# Shaping a nanobody interface against a universal stress protein

The target was a universal stress protein from Alphaproteobacteria, with the sequence: MKIMVPVDGSQPSLRAVKLAIAMTRQEPKSEVALVNVQNTGTLEFGDLGAATPTLLEQAAAEEGTAALKKAIALCKAAKVKFSTDIEMGPIAQTAIRIGKKRRVDHIVMGTRGLGGVRGLLLGSVTTALVHLATVPVTLVK

The starting binder was a nanobody (VHH), with the sequence: DVQLVESGGGLVQPGGSLRLSCAASESISGINILAWYRQGPGEQRELVAVIFRGGTKIYADSVKGRFTISRDNAKNMVYLLMSNLRPEDTAVYYCNRNKDGPWGQGTQVTVSS

Predicted starting complex, target first:
Amino acid sequence: MKIMVPVDGSQPSLRAVKLAIAMTRQEPKSEVALVNVQNTGTLEFGDLGAATPTLLEQAAAEEGTAALKKAIALCKAAKVKFSTDIEMGPIAQTAIRIGKKRRVDHIVMGTRGLGGVRGLLLGSVTTALVHLATVPVTLVK
Amino acid sequence: DVQLVESGGGLVQPGGSLRLSCAASESISGINILAWYRQGPGEQRELVAVIFRGGTKIYADSVKGRFTISRDNAKNMVYLLMSNLRPEDTAVYYCNRNKDGPWGQGTQVTVSS
């Protein structure tokens, strides 16, 4: 079983990582695919100089590494097989593409992320990802 | 529909310093990227500095080492600390989360001897 967990560093995403770890212990040869997507929007960086695409990629890698830090520590402490992906793009669409590329068969994610609105049941990324997913999705409160 | 309002501009001598502020109407903690732009007299608007939610920063070559972007997600504020100002830094400064707008009125920075 290969479980994708979208991680943005929020507490709901870390609870999703913990659940995914527990699920891997129920099946042999299971692994966790930790995914962070950096939404850069429609911002064009041409004015920053000729090296702008490289600078953006380096910054996104730095941001994604920081966002994954605690999730990686959880997987290492539990001695679970895991992978990491950090990519730029629209969050839900990019996460789904990574999941297909890695041939994940499950998605475990929080109901909200860092930008969650009080009183809403599901965050906008979660809603979009549930709509786009072609595999089972488990939502963690 | 986040509105961003710039302030802190003014007239300053070369070598001086200013701190620009950008106040957001809503929470910025979910906004991954915020940026400062500037538009000089008769020039195209240009990107000056970028800050990610986690604090990673990118600067235009023309301002590296002199300008510092920062954000306070709890206060919904973005800042641009400008030091060692030059006449070429004279511009209206804007903050935004993308290049397509909407743009605020900006804040004028004038560097003149």
């Amino acid at each position: 079983m290969k479980i994708m967990v979208p991680v943005d560093g929020s507490q709901p995403s870390l609870r999703a990582v913990k659940l995914a770890i527990a699920m891997t212990r129920q099946e042999p040869k299971s692994e966790v695919a930790l995914v962070n997507v950096q939404n850069t929007g429609t911002l064009e960086f041409g004015d920053l100089g000729a090296a702008t695409p490289t600078l953006l990629e380096q910054a996104a890698a730095e941001e994604g590494t920081a966002a994954l830090k605690k999730a990686i520590a959880l997987c290492k402490a539990a001695k679970v097989k895991f992978s990491t992906d950090i990519e730029m793009g629209p969050i839900a669409q990019t996460a789904i593409r990574i999941g297909k590329k890695r041939r994940v068969d499950h998605i475990v994610m929080g109901t909200r992320g860092l930008g969650g609105v009080r009183g809403l049941l599901l965050g906008s990324v979660t809603t979009a990802l549930v709509h786009l997913a072609t595999v089972p999705v488990t939502l963690v409160k | 529909d986040v509105q961003l309002v710039e302030s802190g501009g003014g007239l300053v001598q070369p070598g001086g310093s200013l701190r620009l502020s950008c106040a957001a109407s809503e929470s910025i903690s979910g906004i991954n990227i915020l940026a400062w732009y500037r538009q000089g007299p008769g020039e195209q608007r240009e990107l000056v500095a970028v800050i990610f939610r986690g604090g990673t920063k990118i600067y235009a070559d023309s301002v590296k080492g002199r300008f510092t972007i920062s954000r306070d997600n709890a206060k919904n504020m973005v800042y641009l600390l400008m030091s060692n100002l030059r006449p070429e830094d004279t511009a209206v400064y804007y903050c935004n989360r993308n290049k397509d707008g909407p743009w605020g009125q900006g804040t004028q920075v004038t560097v003149s001897s």

Residues are numbered sequentially along each chain, not by an antibody convention. In the starting complex, the nanobody's CDR2 lay against a helical stretch of the target, with binder Phe52 and Thr56 resting on target Ala59 and Glu63. The glutamate also formed hydrogen bonds with the backbone of binder Gly54, Gly55 and Thr56, and with the threonine's side chain. Framework residues Leu47 and Val50 met a target loop carrying Leu43, Phe45 and Leu48, while CDR1 and CDR3 reached target residues between Gln38 and Glu44.

Nothing was measured in the laboratory: every structure and every effect described here came from computational prediction. Each mutant was made from the running best and compared with it.

## The CDR2 turn and the margins of the site

The change G55I was predicted to weaken binding. Gly55, in CDR2, had made a backbone hydrogen bond to target Glu63, whereas isoleucine hardly reached that residue, and binder Ile58 lost its contact with target Ala59. A side chain branched close to the backbone may have been awkward in this turn. The starting design remained the running best.

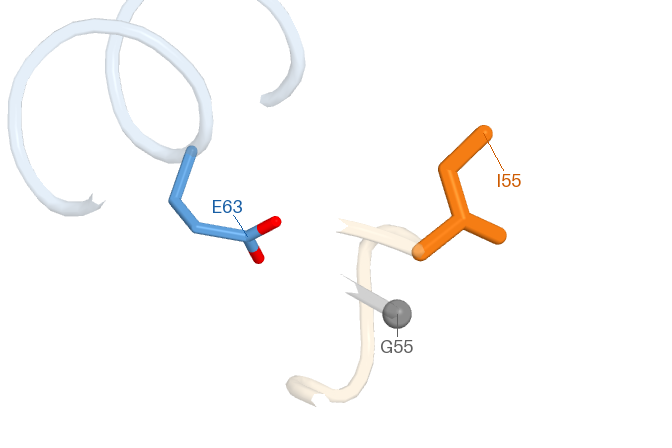
G55I beside target Glu63, with the old side chain in gray, the new one in orange and the target in blue. Here and below, any dashes link polar atoms that lie close in one sampled model; only those that persist from model to model count as bonds in the text.

Y59W, at the end of CDR2, left predicted binding essentially unchanged. Tyrosine and tryptophan both only grazed target Leu48, suggesting that a larger ring had little surface to use here. A salt bridge appeared between binder Lys99 and target Asp47 without evident benefit, and the change was not kept.

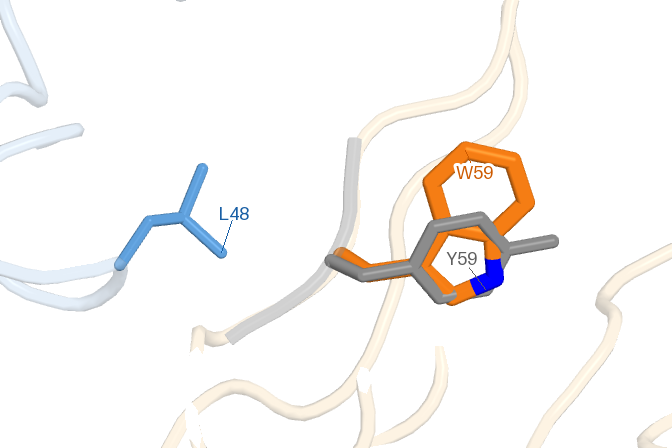
The Y59W change, shown with target Leu48.

In CDR1, G30T made no appreciable difference to predicted binding. Threonine settled against target Gly115, which the binder's glycine had scarcely contacted. So small a patch of added surface probably contributed little, and the starting design was retained.

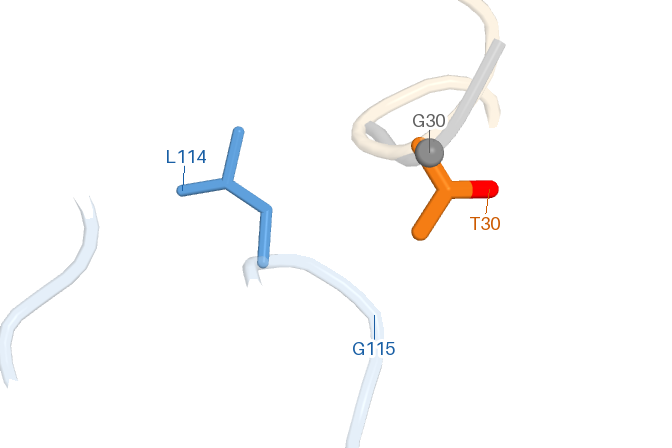
G30T next to target Leu114 and Gly115.

## Position 54 and the target helix

G54F was predicted to strengthen binding. The phenylalanine preserved the backbone hydrogen bond to target Glu63 and laid its ring against Glu63, Ala66, Ala67 and Leu114. Alanines leave a shallow, nonpolar face on a helix, and covering it with an aromatic ring plausibly accounted for the gain. Binder Arg53 also acquired a backbone hydrogen bond to Glu63, while binder Asn32 lost its hydrogen bonds to target Gln38 and the Asn39 backbone. This mutant became the running best.

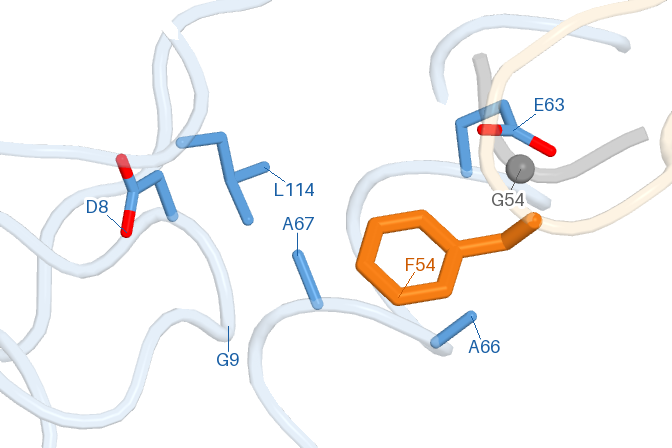
G54F among target Asp8, Glu63, Ala66, Ala67 and Leu114.

Shortening the same side chain with F54A weakened predicted binding. Alanine kept the backbone bond to target Glu63 but gave up the ring's packing. Nearby, binder Gly55 lost its bond to Glu63 and Thr56 its contact with target Glu62. New contacts from binder Lys99 to target Thr42 and Leu43 did not compensate. The advantage of Phe54 therefore seemed to lie in its ring rather than simply in the removal of glycine, and it was kept.

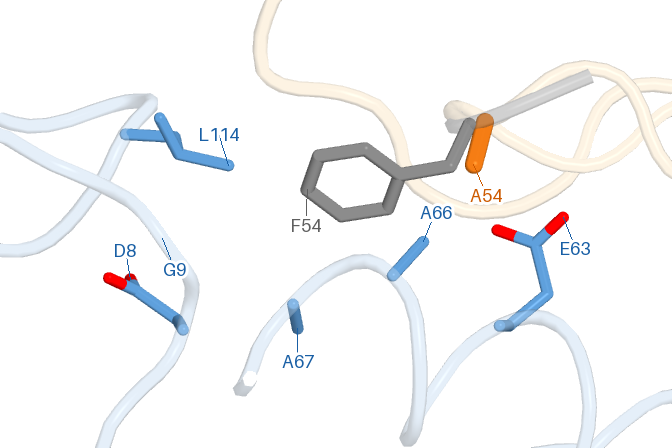
F54A, with target Glu63, Ala66, Ala67 and Leu114 among the residues drawn.

## The target loop around Phe45

Together, I33H/I58L were predicted to strengthen binding. In CDR1, Ile33 had leaned on target Leu43, whereas His33 lay against Glu44 and Phe45. In CDR2, Leu58 retained the isoleucine's hydrophobic contacts with target Leu48 and Leu55, though not the one with Ala59. Binder Lys99 meanwhile shifted its packing from target Glu44 to Phe45.

Better enclosure of Phe45, for which a flat histidine ring is a reasonable partner, may explain the result, as may a better fit among the leucines. Neither change was tested alone, so the credit could not be divided. Both joined Phe54 in the running best.

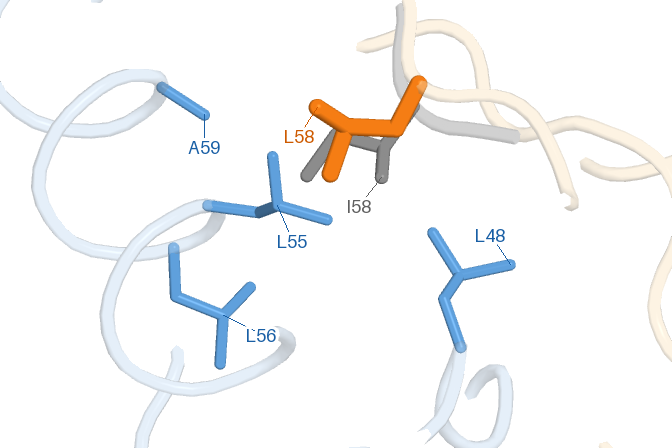
The I58L change of the pair, with target Leu48, Leu55, Leu56 and Ala59.

## CDR2 side chains around Glu62 and Glu63

For F54H/T56F, the prediction was a large weakening of binding. His54 retained the contacts with the target helix and added a hydrogen bond to the backbone of target Asp8. Phe56 extended its packing to target Gln58 but, lacking a hydroxyl, lost the threonine's side-chain hydrogen bonds to Glu62 and Glu63. Binder Leu47 also parted from target Asp47. Covering carboxylates without offering a hydrogen-bond donor could be costly, although either change might have been responsible. The pair was discarded.

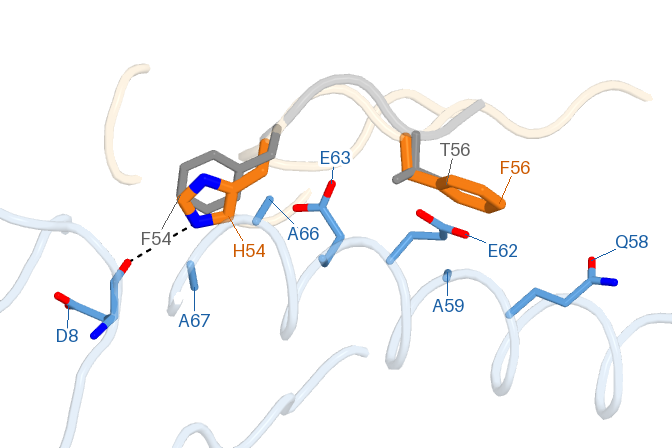
F54H/T56F with target Asp8, Gln58, Glu62, Glu63, Ala66 and Ala67.

R53Y/T56D was predicted to weaken binding severely. Arg53 had bonded to target Glu63 through its backbone, and Thr56 had engaged both Glu62 and Glu63, but the mutant could not be placed reliably on the target, so its contacts were unknown. Removing a positive charge and adding a negative one beside these glutamates would be expected to cause repulsion, though this remained an inference from chemistry. Neither change was carried forward.

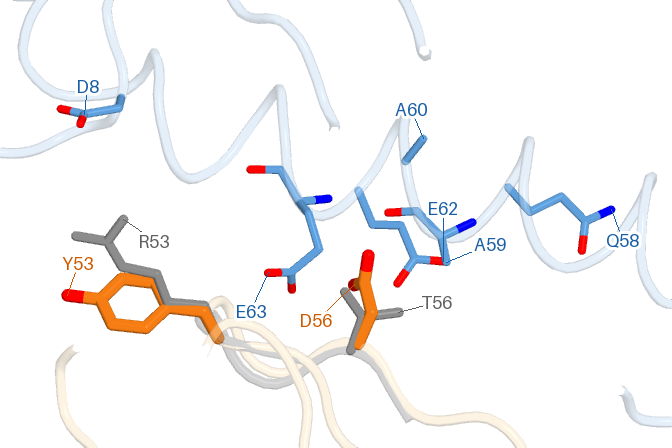
R53Y/T56D laid onto the earlier design's pose, near target Asp8, Ala59, Glu62 and Glu63.

The mutant F52Y/F54H greatly weakened predicted binding. Tyr52 touched target Phe45, Ala59 and Glu63, just as Phe52 had, and His54 again kept the helix contacts while bonding to the backbone of target Asp8. The losses lay elsewhere in the binder: the Arg53 backbone bond to Glu63, the Thr56 bond to Glu62 and the Leu58 contact with target Leu55. More polar rings may have altered how CDR2 sat. His54 came under suspicion because it was shared with F54H/T56F, but its effect was never isolated. The running best stood.

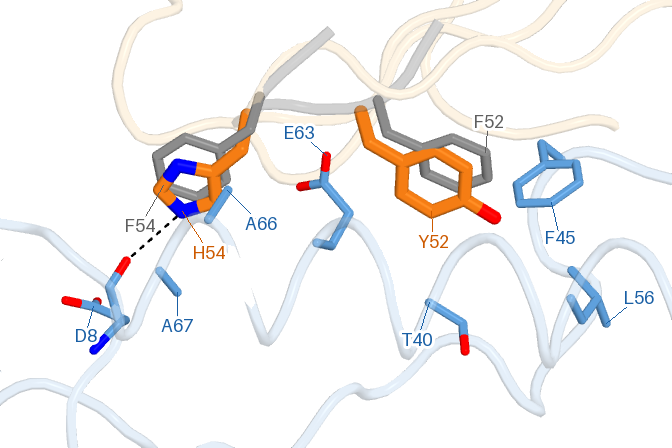
F52Y/F54H with target Asp8, Phe45, Glu63, Ala66 and Ala67.

Binding was predicted to weaken sharply with H33Y/T56R. Tyr33 stayed against target Glu44 and Phe45 and gained a hydrogen bond to the Glu44 backbone. Arg56 formed a salt bridge with target Glu62 in place of the threonine's side-chain hydrogen bonds, and binder Leu47 lost contact with target Asp47. A long, flexible arginine may have been a poor substitute for a closely held hydroxyl despite its complementary charge, but the tyrosine could also have contributed. Both were set aside.

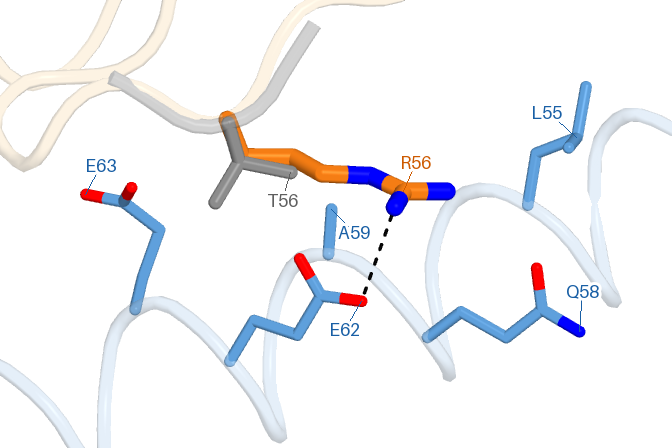
The T56R change of the pair, with target Leu55, Gln58, Ala59, Glu62 and Glu63.

On its own, T56P was predicted to weaken binding greatly. Proline still lay against target Ala59, Glu62 and Glu63, but the hydrogen bonds from this position disappeared, as expected for a residue with neither a hydroxyl nor a backbone NH. Packing alone thus appeared insufficient here, although proline may also have strained the loop. Thr56 was retained.

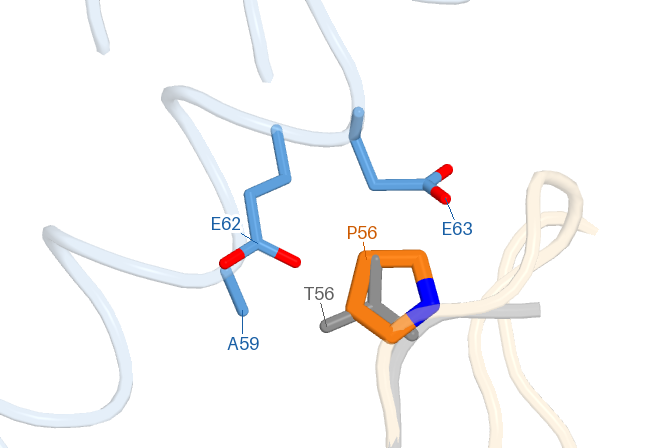
T56P facing target Ala59, Glu62 and Glu63.

## The tip of CDR2

R53K/F54L weakened binding in the prediction. Both new residues preserved their backbone bonds to target Glu63, and Leu54 contacted Glu63, Ala66 and Ala67 as phenylalanine did in the running best. Binder Thr56, however, lost its hydrogen bond to target Glu62, which suggested a subtle repositioning of the loop. The pair was not adopted.

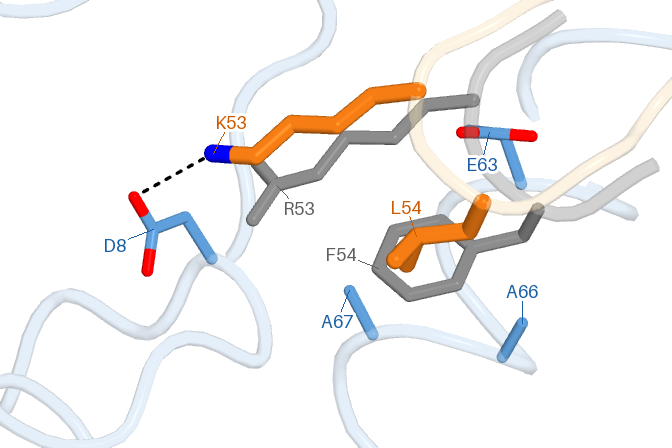
R53K/F54L beside target Asp8, Glu63, Ala66 and Ala67.

Made singly, F54L was predicted to weaken binding by a large margin. Leucine again reached the same helix residues, and binder Thr56 again lost its bond to target Glu62, this time gaining one to the Glu63 backbone. Hydrophobicity was apparently not enough at position 54, where a flat ring may have seated the loop better than a branched chain. The contacts did not explain why the loss was greater without R53K. Phe54 stayed.

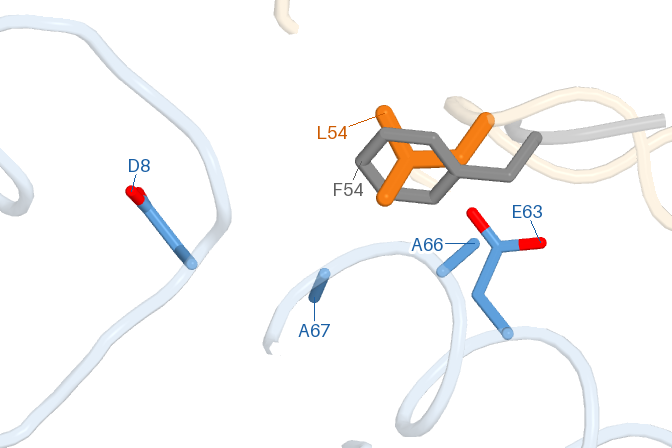
F54L alone, with target Asp8, Glu63, Ala66 and Ala67.

Predicted binding held steady with G55F. The backbone hydrogen bond to target Glu63 survived, and the ring found no partner on the target, presumably because it pointed away from the surface. The running best kept its glycine.

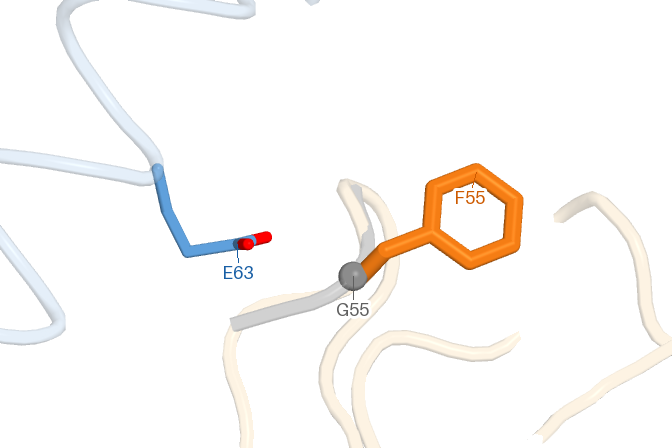
G55F shown with target Glu63.

R53Q was predicted to leave binding about the same. Glutamine made the same backbone bond to target Glu63 as arginine, implying that a positive charge at this position was dispensable even near an acidic surface. The change was not taken up.

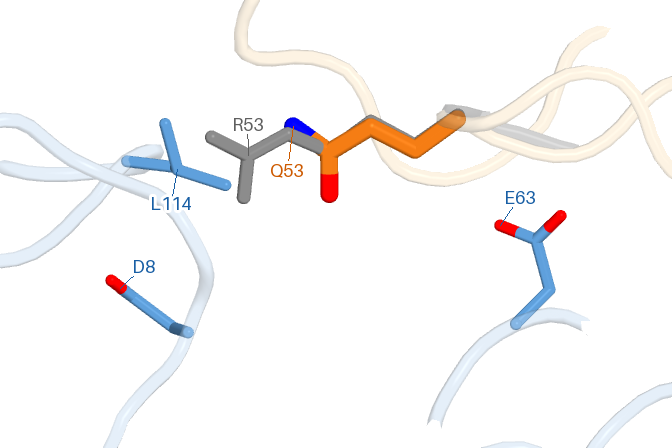
R53Q near target Asp8, Glu63 and Leu114.

With G55L, binding was predicted neither to strengthen nor to weaken appreciably. The binder's new leucine lost the backbone bond to target Glu63 and only brushed that residue. Loss of this bond was therefore unlikely to be the whole explanation for G55I, where branching near the backbone or the different parent design may have mattered. The running best was unchanged.

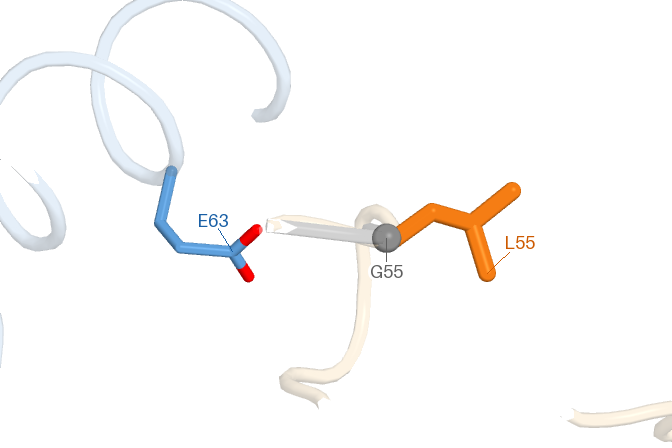
G55L alongside target Glu63.

## The resulting interface

The best design overall carried I33H/G54F/I58L. It was predicted to bind far more strongly than the starting nanobody, and its interface was modelled with confidence.

Its sequence was: DVQLVESGGGLVQPGGSLRLSCAASESISGINHLAWYRQGPGEQRELVAVIFRFGTKLYADSVKGRFTISRDNAKNMVYLLMSNLRPEDTAVYYCNRNKDGPWGQGTQVTVSS

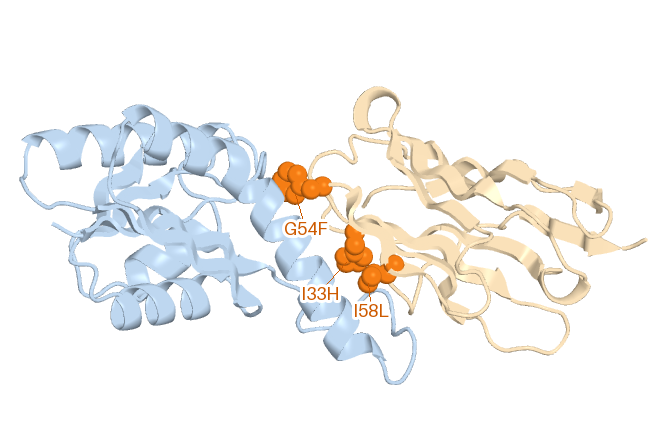
The whole final complex, with the target in pale blue, the binder in pale orange and the side chains that differ from the start as orange spheres.

The predictions favored a binder that held both the target loop from Glu44 to Leu48 and the helical surface around Glu63. At the loop, binder His33, Tyr37, Leu47, Val50, Phe52 and Lys99 surrounded target Phe45 with rings and aliphatic carbon, while Tyr37 and Lys99 also hydrogen-bonded to the target backbone. Binder Leu58 met target Leu48 and Leu55, and was favored as a pair with His33. The roles of the framework residues and Lys99 rested on modelled contacts alone.

At the helix, the predictions favored a flat, nonpolar phenylalanine at binder position 54 over target Ala66 and Ala67, a small hydroxyl-bearing threonine at 56 beside Glu62 and Glu63, and a CDR2 backbone able to bond to Glu63. They disfavored glycine, alanine or leucine at 54, proline at 56 and, in the starting design, isoleucine at 55. Pairs containing His54, or phenylalanine, aspartate or arginine at 56, also fared poorly, some despite new hydrogen bonds or a salt bridge. Binder positions 30, 53, 55 and 59 tolerated certain substitutions, but none of those tried brought a predicted gain.